Shaping a nanobody against a HicA family toxin

A proline, flanked by a histidine and an alanine, marks a loop on the target, a bacterial HicA family toxin from a type II toxin-antitoxin system. Its ring offers a small nonpolar surface, and the backbone around it offers hydrogen bonds. What does a nanobody need in order to hold this loop and the helices nearby? The structures here are computed, and whether a change helps or harms binding is a prediction that no measurement has confirmed.

The target sequence: MGDEYLLARMMRSKAGWGQADLERLYLSFGFDKREGGKHSVYVHPADPRQLRATVARHTSLPTGYVQTAIRLIRLLKEIQSESDP

The starting nanobody: EVQLVESGGGLVKPGGSLRLSCAASGFRKRPLAMAWFRQAPGKEREFVSAIWWNGNTNYADSVKGRFTISRDNAKNSLYLQMNSLRAEDTAVYYCAAATNIYYASLRPEGFPYWGQGTLVTVSS

Predicted starting complex, target first:
């Protein structure tokens, strides 16, 4: 089940989050983690090409990483909503 | 009540083929993902293949090129065409489904709905 509380906190303030926070968020929304060199890769199996993100292994990340996570999760929510009859 | 019912299992020689079927019923909403898993004696249940609402598919490395997953949305049925079967493919094969994309990882925990399984035995 997705971590809606964590998502809402990140939407309110995009600064101060690290790789571990984004990992918790991505895994809660069905993404799988893959390791890749200096970064972690999060991929949703339904669409590995479009539902993927690379996150640097830092305890404090530029806000663009949080913005990407919010965008990808909004896409998931649209898919879920459109698939409901 | 949601039901998934597998069929098509049996005994086959190495190099042979089988086609598994899974009939789905009782879903209020069409599943966003359906999958095949298998469990050999004394082993954990392992991922075989999945198919998503958009038609995308995933395969375990051990079955790529030999197995083909497909879905008939009109009949609410899932299929697994298994070719070039090997002894290591011997297992109970399970049909699984998910209606929520947030569950739907390629692990058993990502699928809340399961069938009873159908036995496939590949023996020389």
């Amino acid at each position: 089940m997705g971590d809606e509380y964590l998502l809402a906190r990140m939407m309110r303030s995009k600064a101060g989050w690290g790789q571990a926070d984004l990992e918790r968020l991505y895994l809660s929304f069905g993404f799988d983690k893959r390791e890749g060199g200096k970064h972690s890769v999060y991929v949703h199996p339904a669409d590995p090409r479009q539902l993927r993100a690379t996150v640097a292994r830092h305890t404090s990340l530029p806000t663009g990483y949080v913005q990407t996570a919010i965008r990808l999760i909004r896409l998931l929510k649209e898919i879920q909503s459109e698939s409901d009859p | 009540e949601v039901q998934l019912v597998e069929s098509g299992g049996g005994l086959v020689k190495p190099g042979g083929s089988l086609r598994l079927s899974c009939a789905a019923s009782g879903f209020r909403k069409r599943p966003l993902a359906m999958a095949w898993f298998r469990q050999a004696p004394g082993k954990e249940r392992e991922f075989v293949s999945a198919i998503w609402w958009n038609g995308n598919t995933n395969y375990a490395d051990s079955v790529k090129g030999r197995f083909t997953i497909s879905r008939d949305n009109a009949k609410n049925s899932l299929y697994l065409q298994m070719n070039s079967l090997r002894a290591e493919d011997t297992a109970v094969y399970y049909c699984a489904a998910a209606t929520n994309i947030y569950y739907a990882s390629l692990r058993p925990e990502g699928f809340p709905y399961w069938g009873q399984g159908t036995l496939v035995t590949v023996s020389s």

Residues are numbered sequentially along each chain, not by an antibody scheme. At the start, the binder's CDR2 loop covers the target's His44, Pro45 and Ala46. CDR3 lies against Phe29 and the helix bearing Leu76 to Gln80, while CDR1 meets the target's C-terminal end. Each round is built on, and compared with, the best design so far, and its substitutions are kept only if it does better.

1. What happens if the binder changes leucine 32 to tyrosine and leucine 106 to valine? Predicted binding is reduced. Leu32 rests on the target's Gln80 and Ser83, and Leu106 on its Pro45. The variant cannot be placed reliably, so crowding by tyrosine and the shorter reach of valine remain only possibilities.

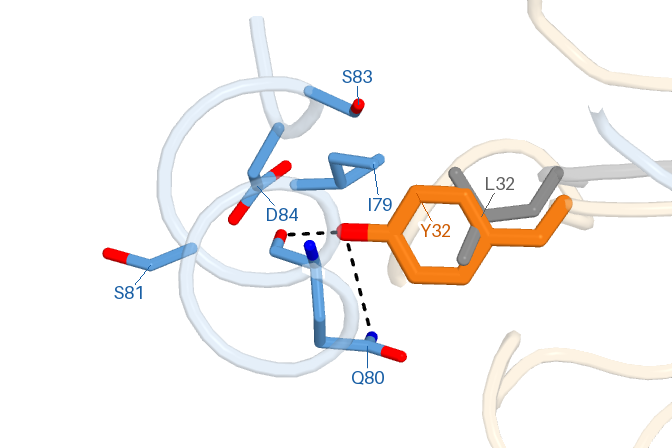
Leucine 32 to tyrosine, with the old side chain gray, the new one orange, and target residues including Gln80 and Ser83 blue. Only one of the repeated predictions is pictured each time, with dashes for its possible hydrogen bonds; the text follows the consensus of the predictions, so the two can differ.

2. How about tryptophan 52 to asparagine, with arginine 107 to methionine? The predicted effect is strongly negative, and no dependable bound arrangement emerges. Trp52 spans the target's His44, Pro45 and Ala46, whereas Arg107 has no steady partner at this stage. Losing the broad ring is therefore the likelier cause.

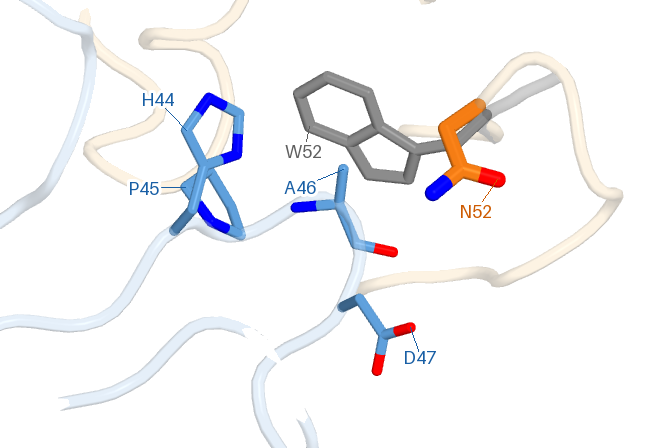
Tryptophan 52 to asparagine, overlaid on the earlier pose beside target His44, Pro45 and Ala46.

3. Suppose we change asparagine 54 to glutamate and asparagine 56 to tyrosine: which way does it go? This is predicted to impair binding severely. Both asparagines hydrogen-bond to the backbone of target Ala46. The variant's placement is uncertain, but glutamate cannot donate a hydrogen bond as an amide does, and tyrosine's donor sits much farther out.

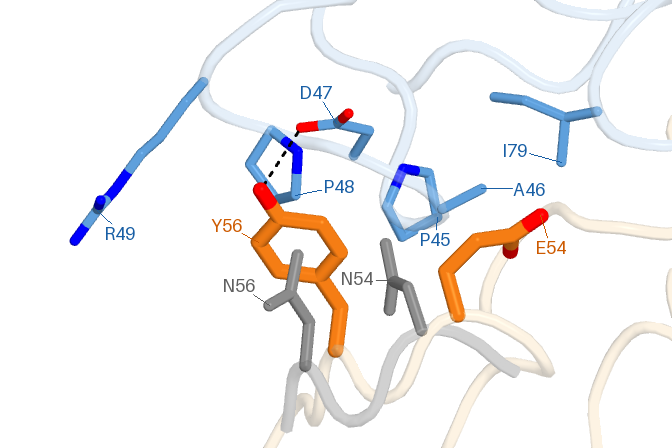
Asparagine 54 to glutamate and asparagine 56 to tyrosine, near target Pro45, Ala46 and Pro48.

4. What follows from arginine 28 to threonine and leucine 32 to valine, both in CDR1? Predicted binding is improved, and both are carried forward. Position 28 grazes target Pro85 before and after, while Val32 gives up leucine's packing and merely brushes target Ser83. In CDR2, Trp52 gains a hydrogen bond to the target's Pro45 backbone as Asn54 loses its bond to Ala46. These contacts do not clearly explain the gain.

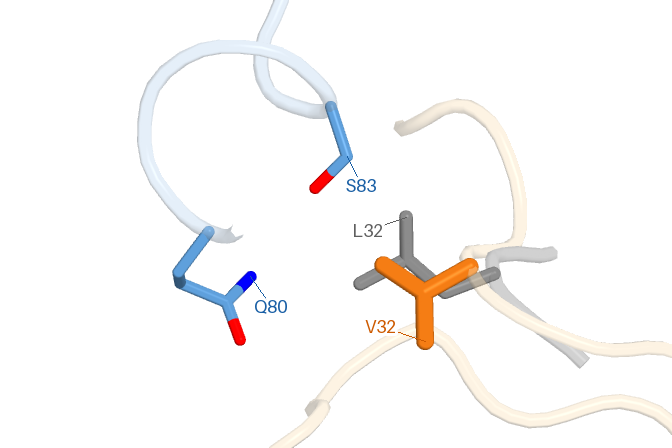
Leucine 32 to valine, beside target Gln80 and Ser83.

5. What do you expect from threonine 28 to serine and asparagine 100 to proline? The modelled interface deteriorates. Ser28 loses a faint contact with target Pro85, and Pro100 settles against Gln80, but the binder shifts. Despite new packing, its Trp52, Thr99 and Ile101 lose hydrogen bonds to target Pro45, Gln80 and His44, respectively. Proline's rigid backbone may pull its neighbors out of line.

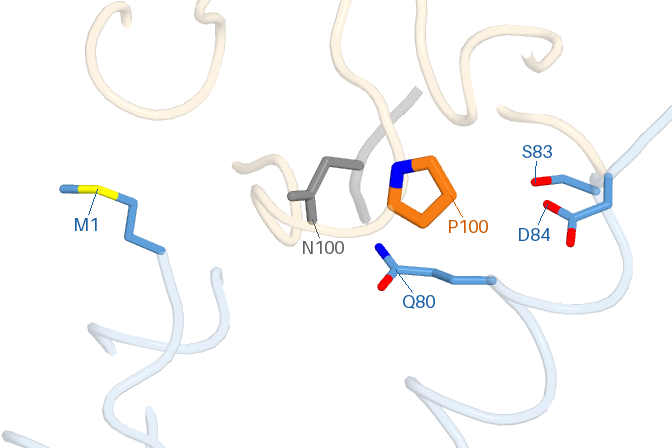
Asparagine 100 to proline, near target Gln80, Ser83 and Asp84.

6. How does the binder respond to tryptophan 52 to phenylalanine and tyrosine 102 to leucine? The pair is predicted to be deleterious. Phe52 keeps the target's Pro45 and Ala46 but loses His44, and it lacks the ring NH needed for a hydrogen bond. Leu102 retains target Leu76 and Lys77 while giving up Met1, Phe29, Gln80 and a backbone bond with Gly30. Either loss could matter.

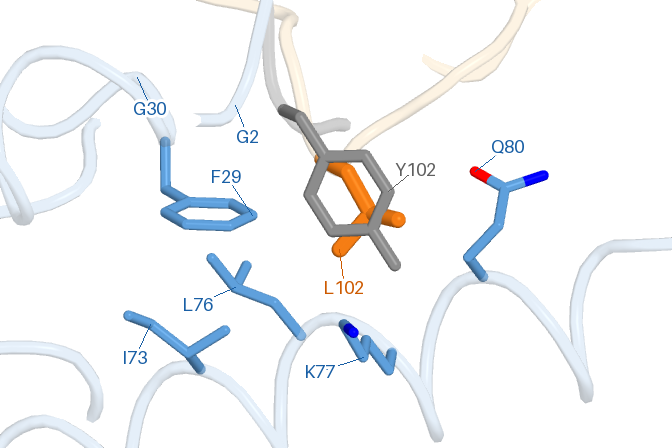
Tyrosine 102 to leucine, among target Phe29, Leu76, Lys77 and Gln80.

7. And valine 32 to leucine, asparagine 54 to threonine and tyrosine 103 to tryptophan? Predicted binding is sharply reduced. Leu32 recovers its packing on target Gln80 and Ser83, and Thr54 bonds to the Ala46 backbone, while the binder's Asn56 switches from Ala46 to Pro45. Trp103 still lies on target Met1 but no longer hydrogen-bonds to it. Tyrosine's hydroxyl may be missed, though the contacts hardly explain so large a drop.

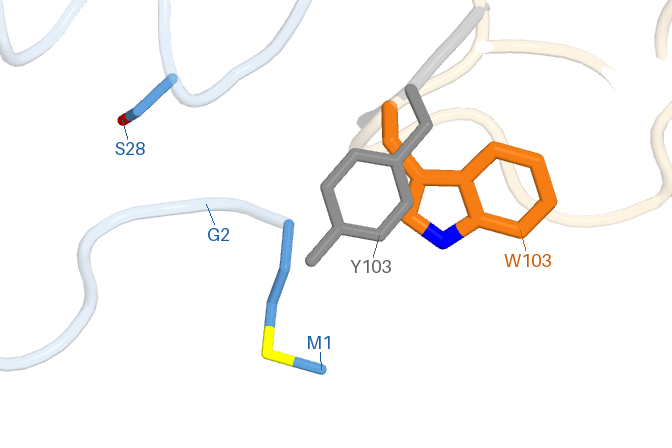
Tyrosine 103 to tryptophan, beside target Met1, Gly2 and Ser28.

8. Where do isoleucine 101 to leucine, tyrosine 102 to valine and serine 105 to glycine take us? The modelled interface improves, and all three stay. Leu101 keeps target Leu76 and Ile79, lets go of His44 and adds packing on Gln80. The smaller Val102 still touches target Phe29, Lys77 and Gln80, and Gly105 sheds a faint contact with Asp32. The binder's Asn54 regains its bond to Ala46, although Trp52 and Tyr103 lose hydrogen bonds. CDR3 may now fit the helix better, but no single substitution can claim the credit.

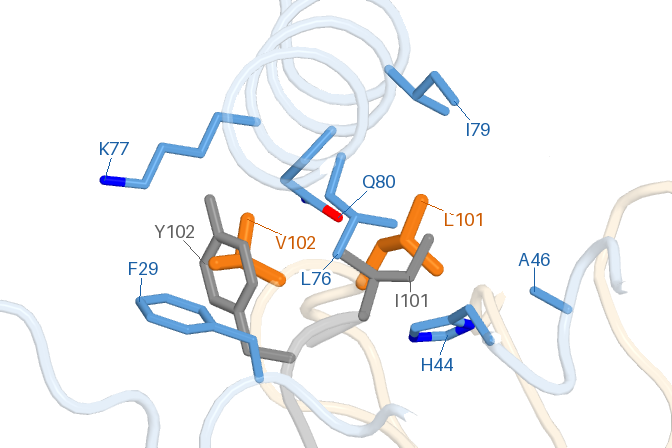
Isoleucine 101 to leucine and tyrosine 102 to valine, against target Phe29, Leu76, Ile79 and Gln80.

9. What comes of tryptophan 52 to phenylalanine, asparagine 100 to serine and valine 102 to leucine? Together they are predicted to impair binding greatly. Ser100, like asparagine, only skims target Gln80. Phe52 loses target His44, Leu102 trades Phe29 and Gln80 for Leu76, and the binder's Asn58 releases Pro45. These losses plausibly outweigh the contacts gained elsewhere.

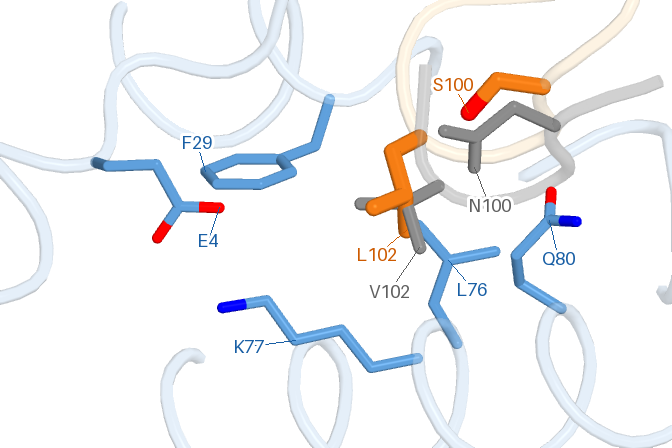
Valine 102 to leucine and asparagine 100 to serine, near target Phe29, Leu76, Lys77 and Gln80.

10. What about proline 31 to isoleucine and proline 112 to alanine? The predicted effect is positive, and both join the best design so far. Neither position has a steady target contact before or after, and the binder's Lys29 even loses a salt bridge with target Asp84. The contacts offer no explanation, though removing prolines might let CDR1 and CDR3 settle more comfortably.

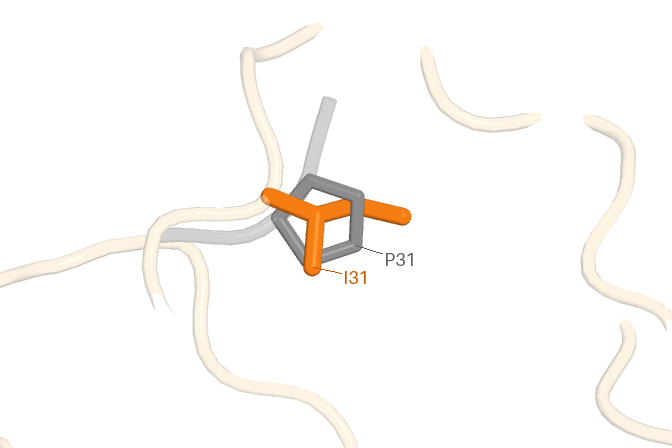
Proline 31 to isoleucine, with no target residue near enough to draw.

11. How do threonine 99 to leucine and tyrosine 103 to methionine fare? The modelled interface deteriorates markedly. Position 99 bonds to target Gln80 through its backbone, which leucine preserves. Tyr103 by now lies against the target's Met1, Gly2 and Phe29 and hydrogen-bonds to Glu4. Methionine, with neither ring nor hydroxyl, keeps only Met1, making it the stronger suspect.

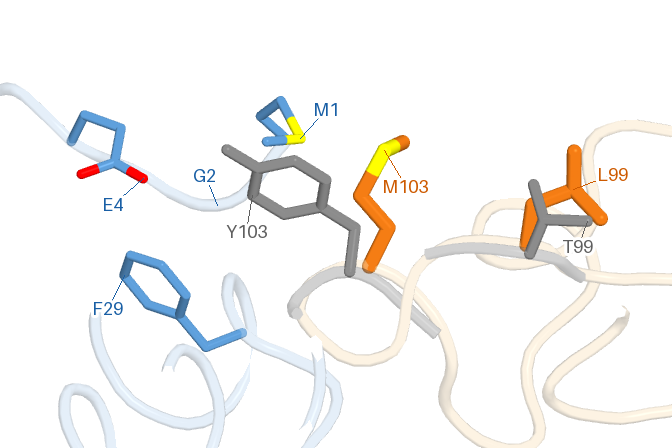
Tyrosine 103 to methionine and threonine 99 to leucine, with target Met1, Gly2, Glu4 and Phe29.

12. What if tryptophan 52 to phenylalanine is paired with tyrosine 103 to isoleucine? Predicted binding is greatly reduced. Phe52 again misses target His44, and Ile103 touches only Met1. A branched hydrocarbon cannot hydrogen-bond to target Glu4, which suggests that hydrophobicity alone is not enough here.

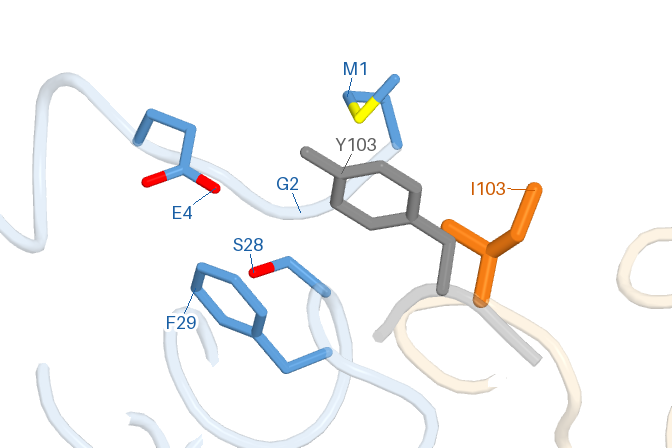
Tyrosine 103 to isoleucine, near target Met1, Glu4 and Phe29.

13. Which way do asparagine 54 to tyrosine, valine 102 to leucine and tyrosine 103 to phenylalanine move things? They are predicted to be highly deleterious. Tyr54 swaps the hydrogen bond to target Ala46 for packing on Ile79, and the binder's Asn56 and Asn58 lose their original bonds. Leu102 again leaves target Phe29 and Gln80. Phe103 keeps only target Met1, hinting that the hydroxyl helps seat the ring, although its effect is not isolated.

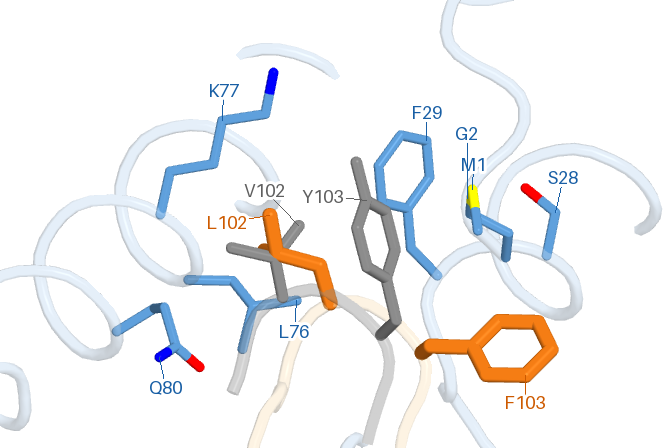
Valine 102 to leucine and tyrosine 103 to phenylalanine, among target Met1, Phe29, Leu76 and Lys77.

14. What would you guess for valine 102 to phenylalanine and arginine 107 to tryptophan? The predicted effect is large and negative. Phe102 keeps valine's partners and adds target Leu76, but neighboring Tyr103 loses target Gly2 and Glu4. Trp107 leans on target Gly30 in place of the hydrogen bond that arginine now makes to the Leu27 backbone. Extra bulk seems poor compensation for these polar links.

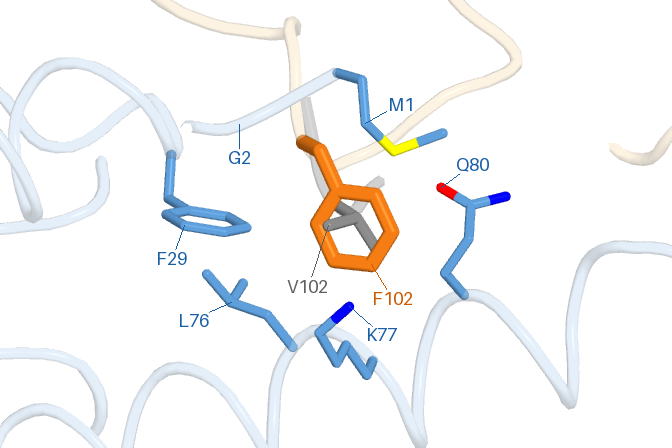
Valine 102 to phenylalanine, against target Phe29, Leu76, Lys77 and Gln80.

15. And asparagine 100 to methionine with arginine 107 to aspartate? These are predicted to impair binding badly, leaving the binder's position unresolved. Asn100 only brushes target Gln80, whereas Arg107 bonds to the Leu27 backbone. Aspartate cannot donate that bond, and its negative charge might be repelled by the target's nearby Asp32.

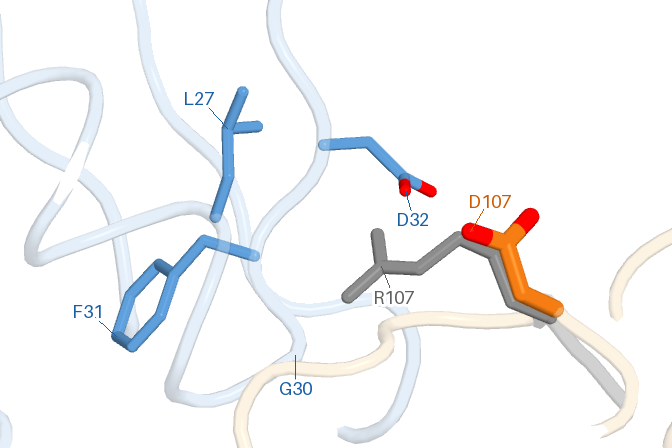
Arginine 107 to aspartate, superimposed on the earlier pose near target Leu27, Gly30 and Asp32.

16. What results from combining tryptophan 52 to phenylalanine, valine 102 to leucine and tyrosine 103 to threonine? The modelled interface deteriorates substantially. On the target, Phe52 loses His44, Leu102 loses Phe29 and Gln80, and the short Thr103 reaches only Met1. The binder's Thr99 also drops its backbone bond to Gln80, so the damage is probably shared.

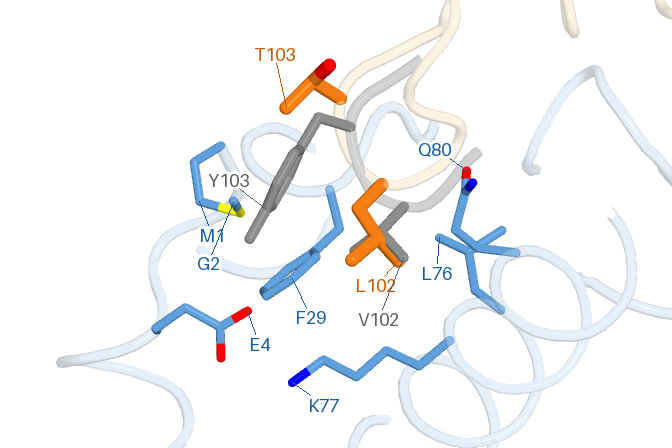
Valine 102 to leucine and tyrosine 103 to threonine, with target Met1, Glu4, Phe29 and Gln80.

17. How does the design take asparagine 56 to leucine and arginine 107 to tyrosine? Predicted binding is much reduced. The original side chains bond to the target backbone at Ala46 and Leu27, respectively. No trustworthy pose shows what replaces those bonds, but leucine has no polar group to offer, and tyrosine lacks arginine's flexible reach.

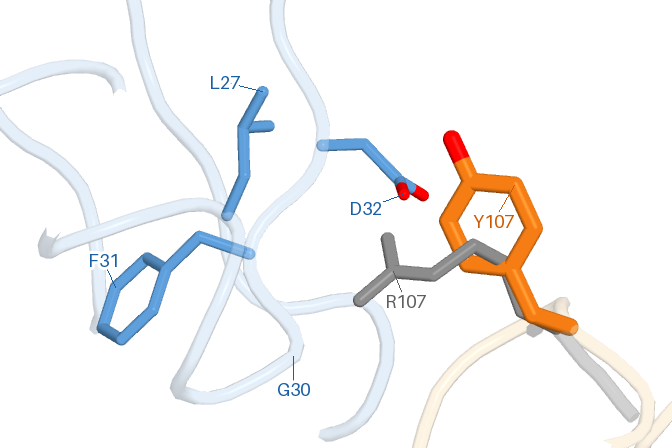
Arginine 107 to tyrosine, placed on the earlier pose beside target Leu27, Gly30 and Phe31.

18. What do valine 32 to histidine and asparagine 56 to arginine bring? The predicted effect is strongly negative. Yet His32 lies against target Gln80 and bonds to Ser83, while Arg56 keeps the Ala46 bond and adds packing on Ala46 and Pro48. The visible cost is that the binder's Leu101 stops packing against Gln80. The contacts explain this result poorly, and more of them need not mean a better design.

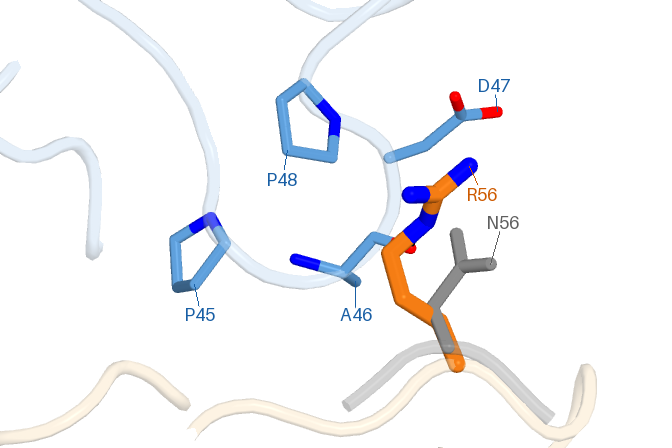
Asparagine 56 to arginine, beside target Pro45, Ala46 and Pro48.

19. What happens with tryptophan 52 to phenylalanine, tyrosine 103 to threonine and glutamate 109 to serine? Predicted binding is steeply reduced. Position 109 has no steady target partner either way. Phe52 loses target His44, and Thr103 loses Gly2, Glu4 and Phe29, which probably outweighs a new bond from the binder's Arg30 to the target's Ser83 backbone.

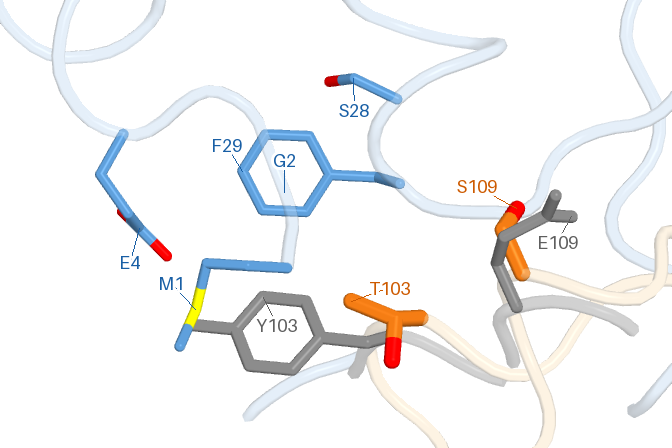
Tyrosine 103 to threonine and glutamate 109 to serine, with target Met1, Gly2, Glu4 and Phe29.

The best design overall comes from round 10 and is predicted to bind far better than the starting nanobody. It carries Thr28 and Val32 from round 4, Leu101, Val102 and Gly105 from round 8, and Ile31 and Ala112 from round 10.

Its sequence: EVQLVESGGGLVKPGGSLRLSCAASGFTKRIVAMAWFRQAPGKEREFVSAIWWNGNTNYADSVKGRFTISRDNAKNSLYLQMNSLRAEDTAVYYCAAATNLVYAGLRPEGFAYWGQGTLVTVSS

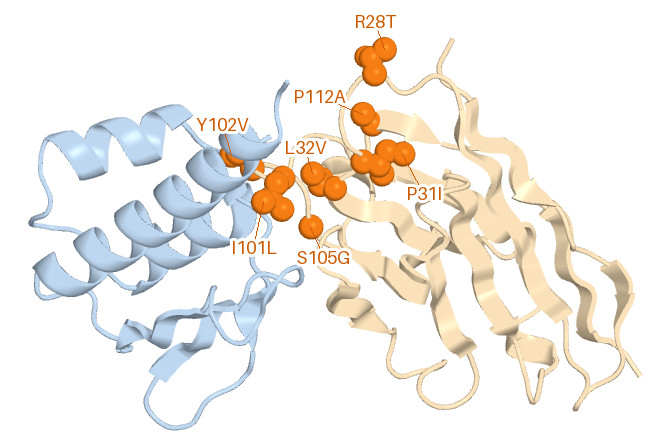
The final complex, with the target pale blue, the binder pale orange, and side chains that differ from the start as orange spheres.

So what does this target want? Because substitutions always come in groups, the preferences are inferred. Over the target's His44, Pro45 and Ala46, the predictions favor a broad tryptophan at binder position 52, with Trp53 bridging to Ile79 and compact amides at 54, 56 and 58 bonding to the loop's backbone. Along the helix, they favor modest aliphatic side chains: Leu101 against Leu76, Ile79 and Gln80, and Val102 against Lys77, Gln80 and nearby Phe29. The binder's backbone holds Gln80 at positions 99 and 101 and His44 at 104, while Leu106 covers Pro45. Tyr103 supplies both a ring for packing and a hydroxyl for target Glu4, and Arg107 a long donor for the Leu27 backbone.

The predictions disfavor combinations that shrink Trp52, replace Asn54, Asn56, Tyr103 or Arg107, or enlarge Val32 or Val102. They favor keeping those anchors while adjusting the fit around them, even at loop positions that make no steady contact with the target.